A nanobody against a Microviridae DNA binding protein

One phenylalanine stands out on our target, because all three binding loops of the starting nanobody meet on it. The target is a DNA binding protein from unclassified Microviridae, possibly just one domain of it. Whenever we speak of a structure or an effect on binding, we mean something computed, not measured.

Here is the target: MRTNIFSVYDSKALCYGVPFFMATVGAAVRAFQDVANDVNSVINRHPMDFVLYKIGEFDDEKGIVESLQPFISLGHGGDFVKPVSGVLKMTEGVK

And here is the starting nanobody, numbered sequentially along the chain rather than by an antibody scheme: QVQLQESGGGLVQPGGSLRLSCAASGRDFGLYSTGWFRQAPGKGREFVASIRGLGGSTDYTDSVKGRFTISRDNAKNTMYLQMNNLKPEDTATYYCARDADPFIPSFDDNLAHWGQGTQVTVSS

Co-folded model of the target and the binder:
Amino acid sequence: MRTNIFSVYDSKALCYGVPFFMATVGAAVRAFQDVANDVNSVINRHPMDFVLYKIGEFDDEKGIVESLQPFISLGHGGDFVKPVSGVLKMTEGVK
Amino acid sequence: QVQLQESGGGLVQPGGSLRLSCAASGRDFGLYSTGWFRQAPGKGREFVASIRGLGGSTDYTDSVKGRFTISRDNAKNTMYLQMNNLKPEDTATYYCARDADPFIPSFDDNLAHWGQGTQVTVSS
Repeated sequence: MRTNIFSVYDSKALCYGVPFFMATVGAAVRAFQDVANDVNSVINRHPMDFVLYKIGEFDDEKGIVESLQPFISLGHGGDFVKPVSGVLKMTEGVK
Repeated sequence: QVQLQESGGGLVQPGGSLRLSCAASGRDFGLYSTGWFRQAPGKGREFVASIRGLGGSTDYTDSVKGRFTISRDNAKNTMYLQMNNLKPEDTATYYCARDADPFIPSFDDNLAHWGQGTQVTVSS
């Protein structure tokens, strides 16, 4: 079976986060969206700085990690952050 | 908002054992880093143990190393703290916490989500 590998890129730190596995691309996007909409998260405060990528696959029969080249962009944090009620501009608060 | 609920606290004699549980609501529990903190009366909240969602590494404060074990069952959305060889100085309210940023290495603990706490009392 092949499992998808993802990472979140931080464009200010110029680094990729710890890779993680999800069964589907949709599950990874949903997880990223959930984090982007958590007011306590850095992604909520700086949504244009973070990009979700699919970076590879893992084959559990062969024990092989296969990197995608190029990585597949699945969106920026800003694509998923919903506006705060009563604020019409890009203003992201911390509770 | 994620909700966290601790259980398993109680009164135990020195040298005894307790197992704390923290049940989390929401999706994708296994992606998030989680941890245990404690607060004794009149003291600040202190770190006890953590387990990272991505990579799975654990960390412990020095005073509990070798006595406490953090673990997790992602299928049940539950984190555990096995506390062995308990001492009176372990008496505190124990809180579970979850981070808000599972994908980012740098993280401010003040941004974590918190449970309401469970009391552990170690006394004769």

That phenylalanine is the target's F20, on a strand. Nearby are the helical residues F32 and V35, and a polar loop carrying D38, N40 and S41. The starting design is our first running best.

We begin in the binder's CDR3, with D to N at position 101. The modelled interaction gets much weaker. The aspartate lies against the target's S41 and V42 and hydrogen bonds to the V42 backbone, whereas the variant finds no reliable placement. Asparagine is almost the same size, so the charge may matter.

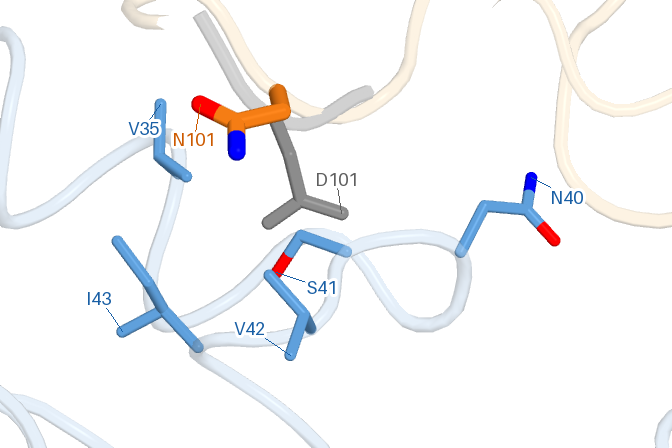
D to N at position 101 near the target's S41 and V42, with the old side chain gray, the new one orange and target residues blue. Only one of the repeated predictions is pictured each time, with dashes for its possible hydrogen bonds; the description keeps to bonds found in a majority of the models.

Now take R to F at position 27, in CDR1, with F to M at position 103, in CDR3. Computed binding drops sharply, and the pose becomes uncertain. The binder's R27 has a salt bridge to the target's D34, despite lying against the positive R30, and its F103 nestles among the target's V8, F20, A31, F32 and V35. Losing either the charge or the ring could be responsible.

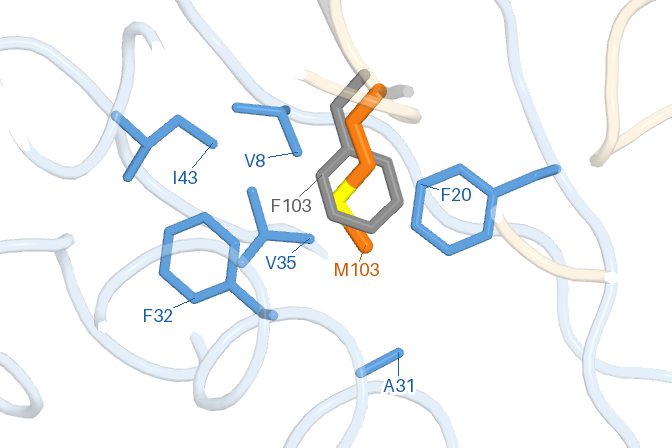
F to M at position 103, among the target's V8, F20, A31, F32 and V35.

With P to Y at position 102, the nanobody is predicted to bind far worse. The proline rests on the target's V35, while the tyrosine variant has no dependable pose. Proline restricts the backbone, so it may help shape CDR3.

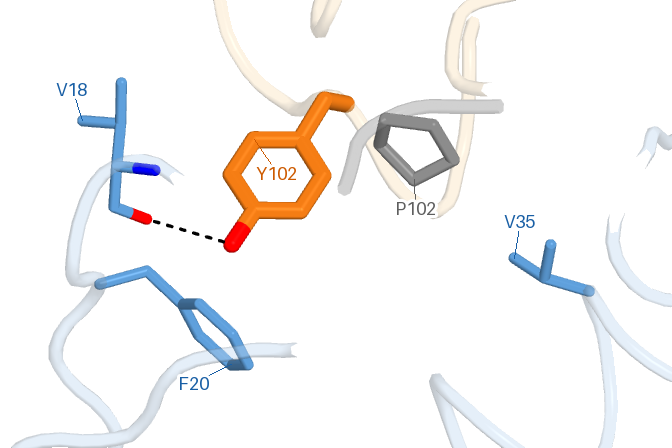
P to Y at position 102, with the target's V18, F20 and V35.

Combining A to W at position 100 with I to Y at position 104 is predicted to impair binding severely. The alanine touches the target's N40 and S41, and the isoleucine its I43 and F50. Both CDR3 side chains grow, so crowding is plausible, but with no trustworthy pose we cannot say where.

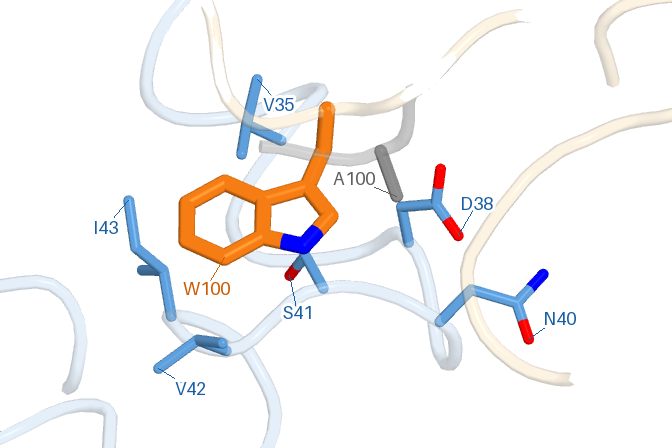
A to W at position 100, laid onto the earlier pose near the target's N40 and S41.

Over in CDR1, L to I at position 31 leaves computed binding about the same. Leucine touches the target's F20 and M22, and isoleucine keeps only M22. Elsewhere, the binder's H113 gains packing on the target's D38, and its I104 loses the target's I43. A similar hydrophobic residue seems tolerated, but the running best stays as it is.

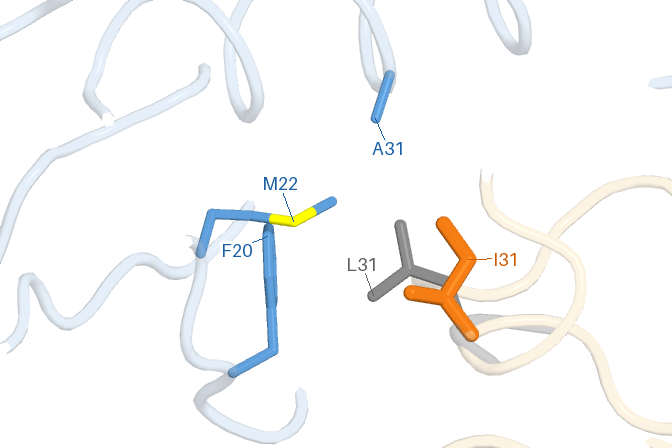
L to I at position 31, beside the target's F20, M22 and A31.

The next variant pairs D to V at position 28, in CDR1, with H to E at position 113, in CDR3. The modelled interaction gets far weaker, with no clear pose. The aspartate sits near the target's D34, a like charge, and the histidine hydrogen bonds to its D38 and touches N40. Glutamate could repel D38, though neither change is isolated.

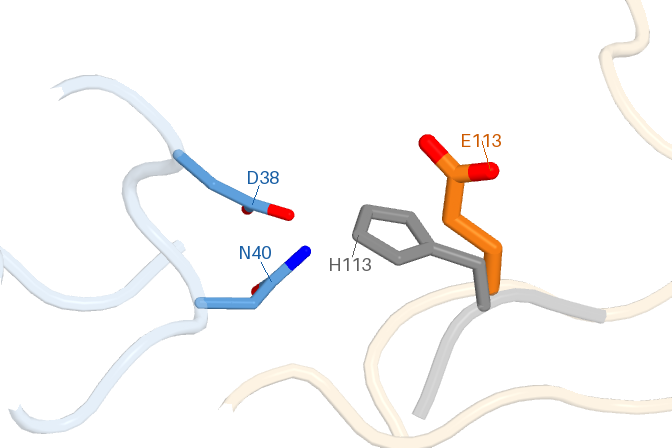
H to E at position 113, laid onto the earlier pose beside the target's D38 and N40.

Y to Q at position 32, together with D to S at position 101, is predicted to diminish binding greatly. The CDR1 ring that leans on the target's V35 is gone, as is the carboxylate beside its V42. The variant cannot be placed reliably, and either loss might be the reason.

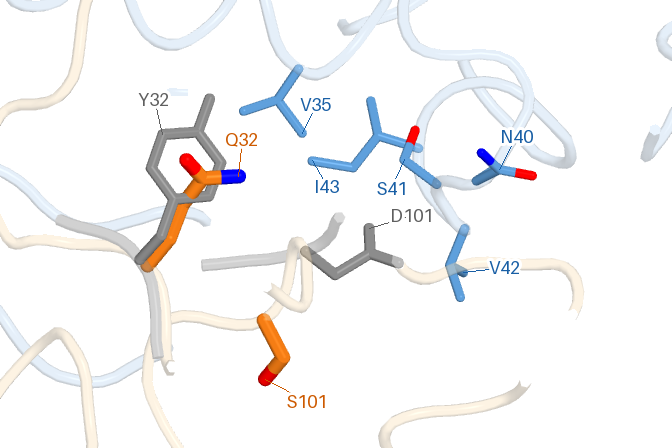
Y to Q at position 32 and D to S at position 101, laid onto the earlier pose near the target's V35 and V42.

What about D to Q at position 28, alone? Computed binding goes down steeply and the pose is in doubt. We might expect relief from removing a negative charge near the target's D34, so the contacts do not explain this. Perhaps the aspartate supports the shape of CDR1.

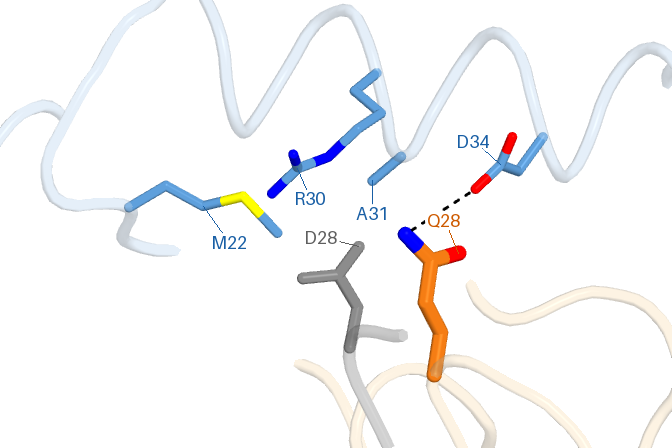
D to Q at position 28, near the target's R30 and D34.

A variant with Y to R at position 32 and D to A at position 101 is predicted to bind much worse. It offers a charge where tyrosine meets the target's nonpolar V35, and alanine has no side-chain group to hydrogen bond with V42. No convincing pose emerges to separate the effects.

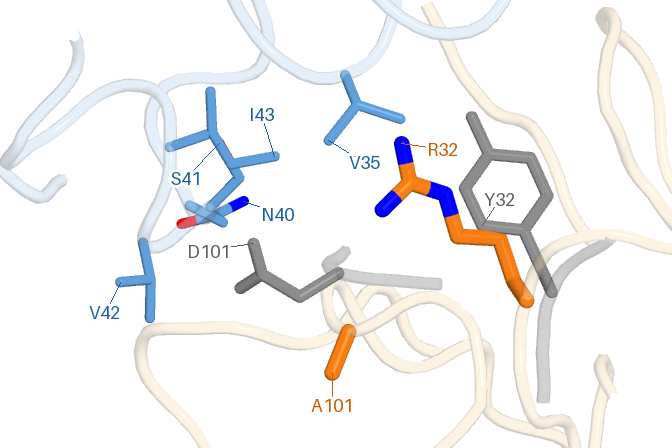
Y to R at position 32 and D to A at position 101, laid onto the earlier pose near the target's V35 and V42.

When we make D to Y at position 28 and L to F at position 31, the modelled interaction gets a great deal weaker. Rings replace the side chains near the target's D34 and on its F20 and M22, and the pose is unresolved. Replacing the aspartate is already costly alone, so we learn little about the phenylalanine.

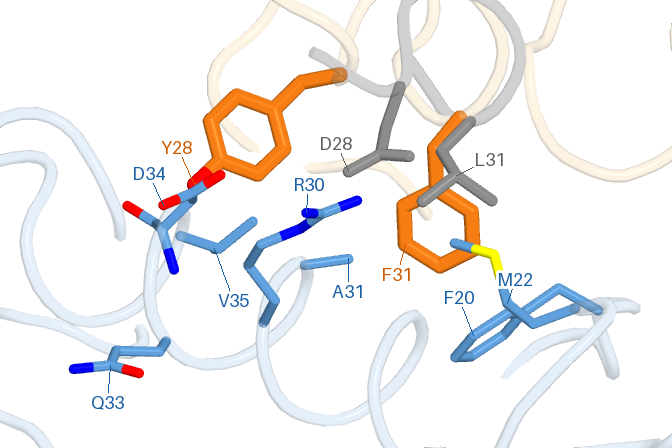
D to Y at position 28 and L to F at position 31, laid onto the earlier pose by the target's F20, M22 and D34.

D to G at position 101 is predicted to impair binding heavily. Glycine removes the side chain that meets the target's S41 and V42, and no firm pose remains. It may also loosen the loop, although the asparagine result suggests that something specific to aspartate is missing.

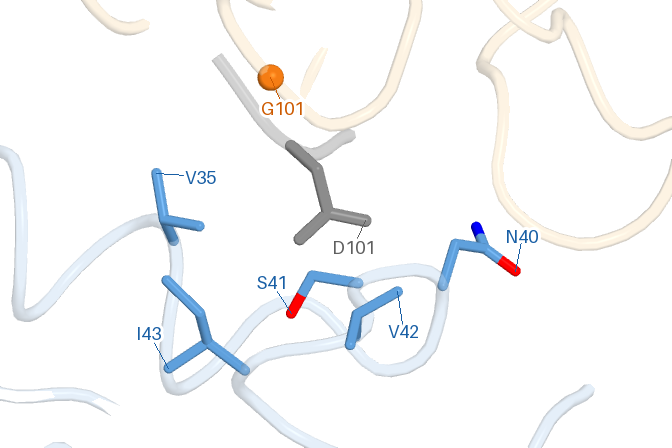
D to G at position 101, laid onto the earlier pose beside the target's S41 and V42.

At the base of CDR3, R to G at position 98 sends computed binding far down. The arginine forms a salt bridge with the target's D38, and the glycine variant has no settled placement. The cause could be the lost charge pair or lost support for the loop.

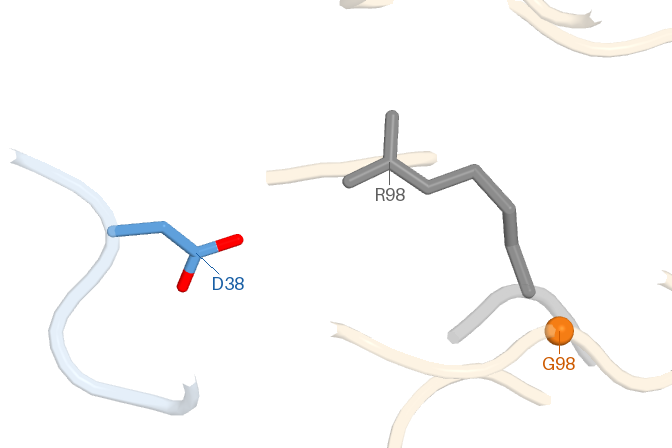
R to G at position 98, opposite the target's D38.

With A to Y at position 100, the modelled interaction gets much weaker. The small methyl group fits against the target's N40 and S41, while the tyrosine variant yields no credible pose. As the tryptophan variant also hints, there is probably little room here.

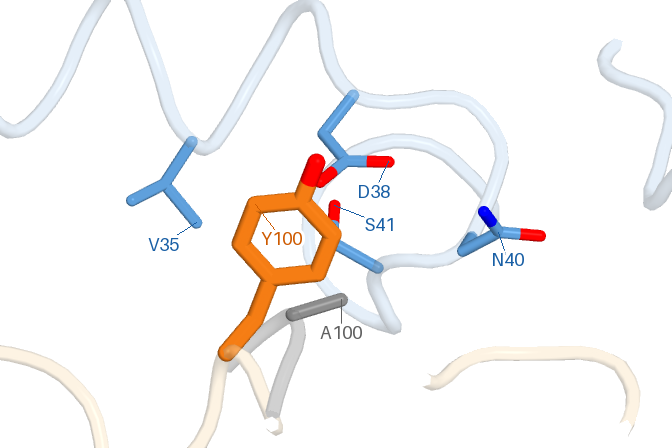
A to Y at position 100, laid onto the earlier pose near the target's N40 and S41.

Pairing D to A at position 101 with H to P at position 113 is predicted to diminish binding drastically. The side chains that hydrogen bond to the target's V42 backbone and D38 both disappear, and the pose is uncertain. Proline may strain the backbone too, but we cannot divide the blame.

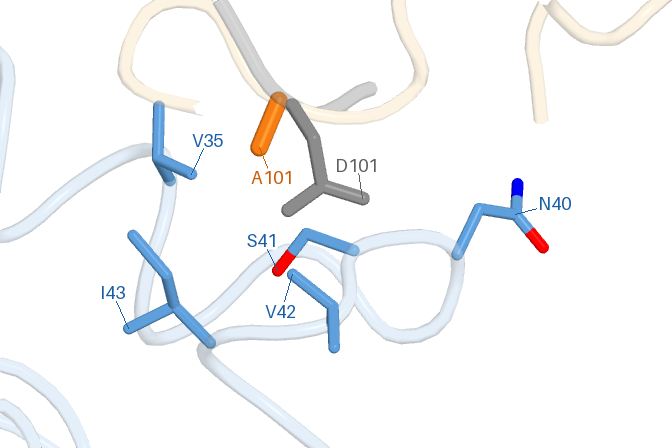
D to A at position 101, beside the target's S41 and V42.

Next come L to S at position 54, in CDR2, and H to Y at position 113. This variant is predicted to bind better. Leucine touches the target's V18 and F20, whereas serine holds no lasting contact. Histidine hydrogen bonds only to the target's D38, while tyrosine bonds to both D38 and N40 and shifts its packing from N40 to D38. Meanwhile the binder's Y32 and I104 lose the target's V35 and I43, respectively. Tyrosine's longer reach and hydroxyl may suit this polar loop, but neither change is tested alone. We carry both forward as the running best.

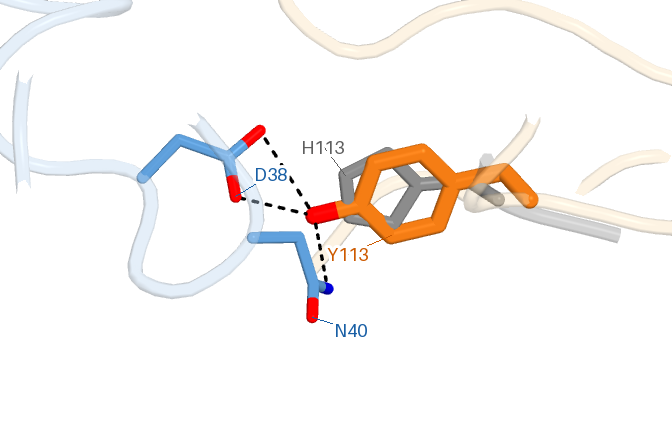
H to Y at position 113, beside the target's D38 and N40.

On this new background, L to K at position 31 makes computed binding go down sharply. Leucine covers the target's F20 and M22, and the lysine variant has no reliable pose. Since isoleucine is tolerated, the likely trouble is a charge on a greasy patch.

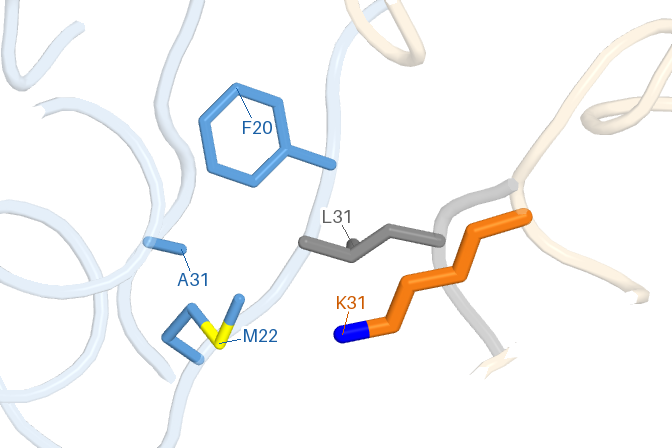
L to K at position 31, beside the target's F20, M22 and A31.

I to F at position 104 is predicted to boost binding. In the running best, isoleucine touches the target's V42 and F50. Phenylalanine keeps F50 and trades V42 for V8, D10, Y16 and G17, so the broad ring seems to fill this recess more fully. The binder's F103 gains a backbone-to-backbone hydrogen bond with the target's V18, and its P105 settles on V18 too, while its D101 lets go of S41 and V42. We keep this change. The earlier tyrosine here came with tryptophan at position 100, so it tells us little about rings at this spot.

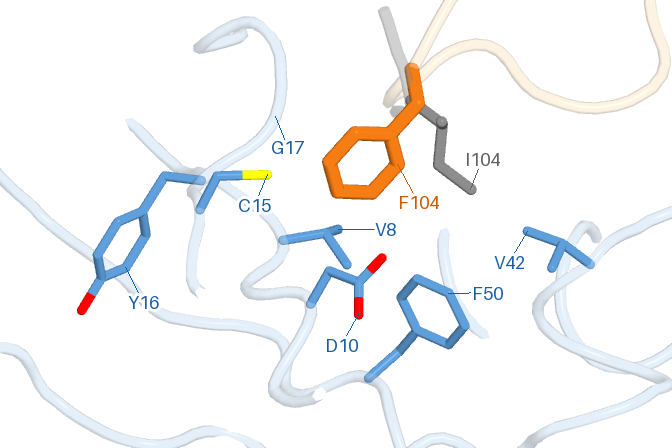
I to F at position 104, among the target's V8, D10, Y16, G17, V42 and F50.

That variant is the overall best, carrying S54, F104 and Y113. It is predicted to bind far better than the start, and its modelled interface is confident. In this final model, the binder's S54 hydrogen bonds to the backbone of the target's P19.

Here is its sequence: QVQLQESGGGLVQPGGSLRLSCAASGRDFGLYSTGWFRQAPGKGREFVASIRGSGGSTDYTDSVKGRFTISRDNAKNTMYLQMNNLKPEDTATYYCARDADPFFPSFDDNLAYWGQGTQVTVSS

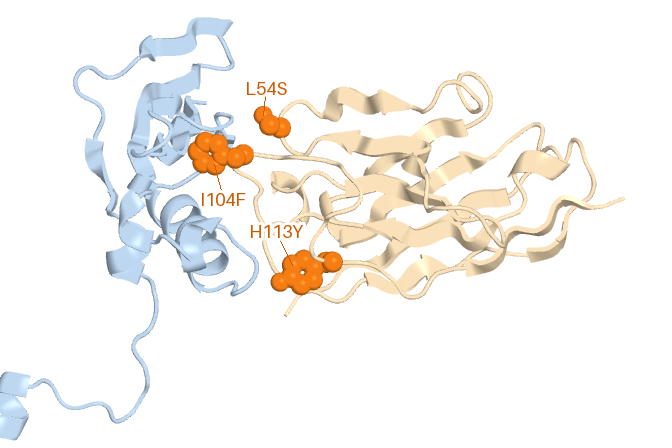
The whole final complex, with the target pale blue, the binder pale orange and the side chains that differ from the start as orange spheres.

So what does this target want? The predictions favor a hydrophobic CDR3 tip, with the binder's P102 on the target's V35, its F103 among V8, F20, F32, V35 and I43, and its F104 reaching Y16 and F50. They favor a small residue at position 100 and an aliphatic one at position 31. Tyrosine at position 113, hydrogen bonding to the target's D38 and N40, is favored together with serine at position 54.

They also favor keeping the binder's D28, R98 and D101, although in the final model D28 sits near a like charge and the other two show no target contact. The evidence for keeping its R27 and Y32 comes only from paired changes. What the predictions suggest we avoid is bulk at positions 100 and 102, a positive charge at position 31, and the assumption that an awkward-looking aspartate is safe to replace.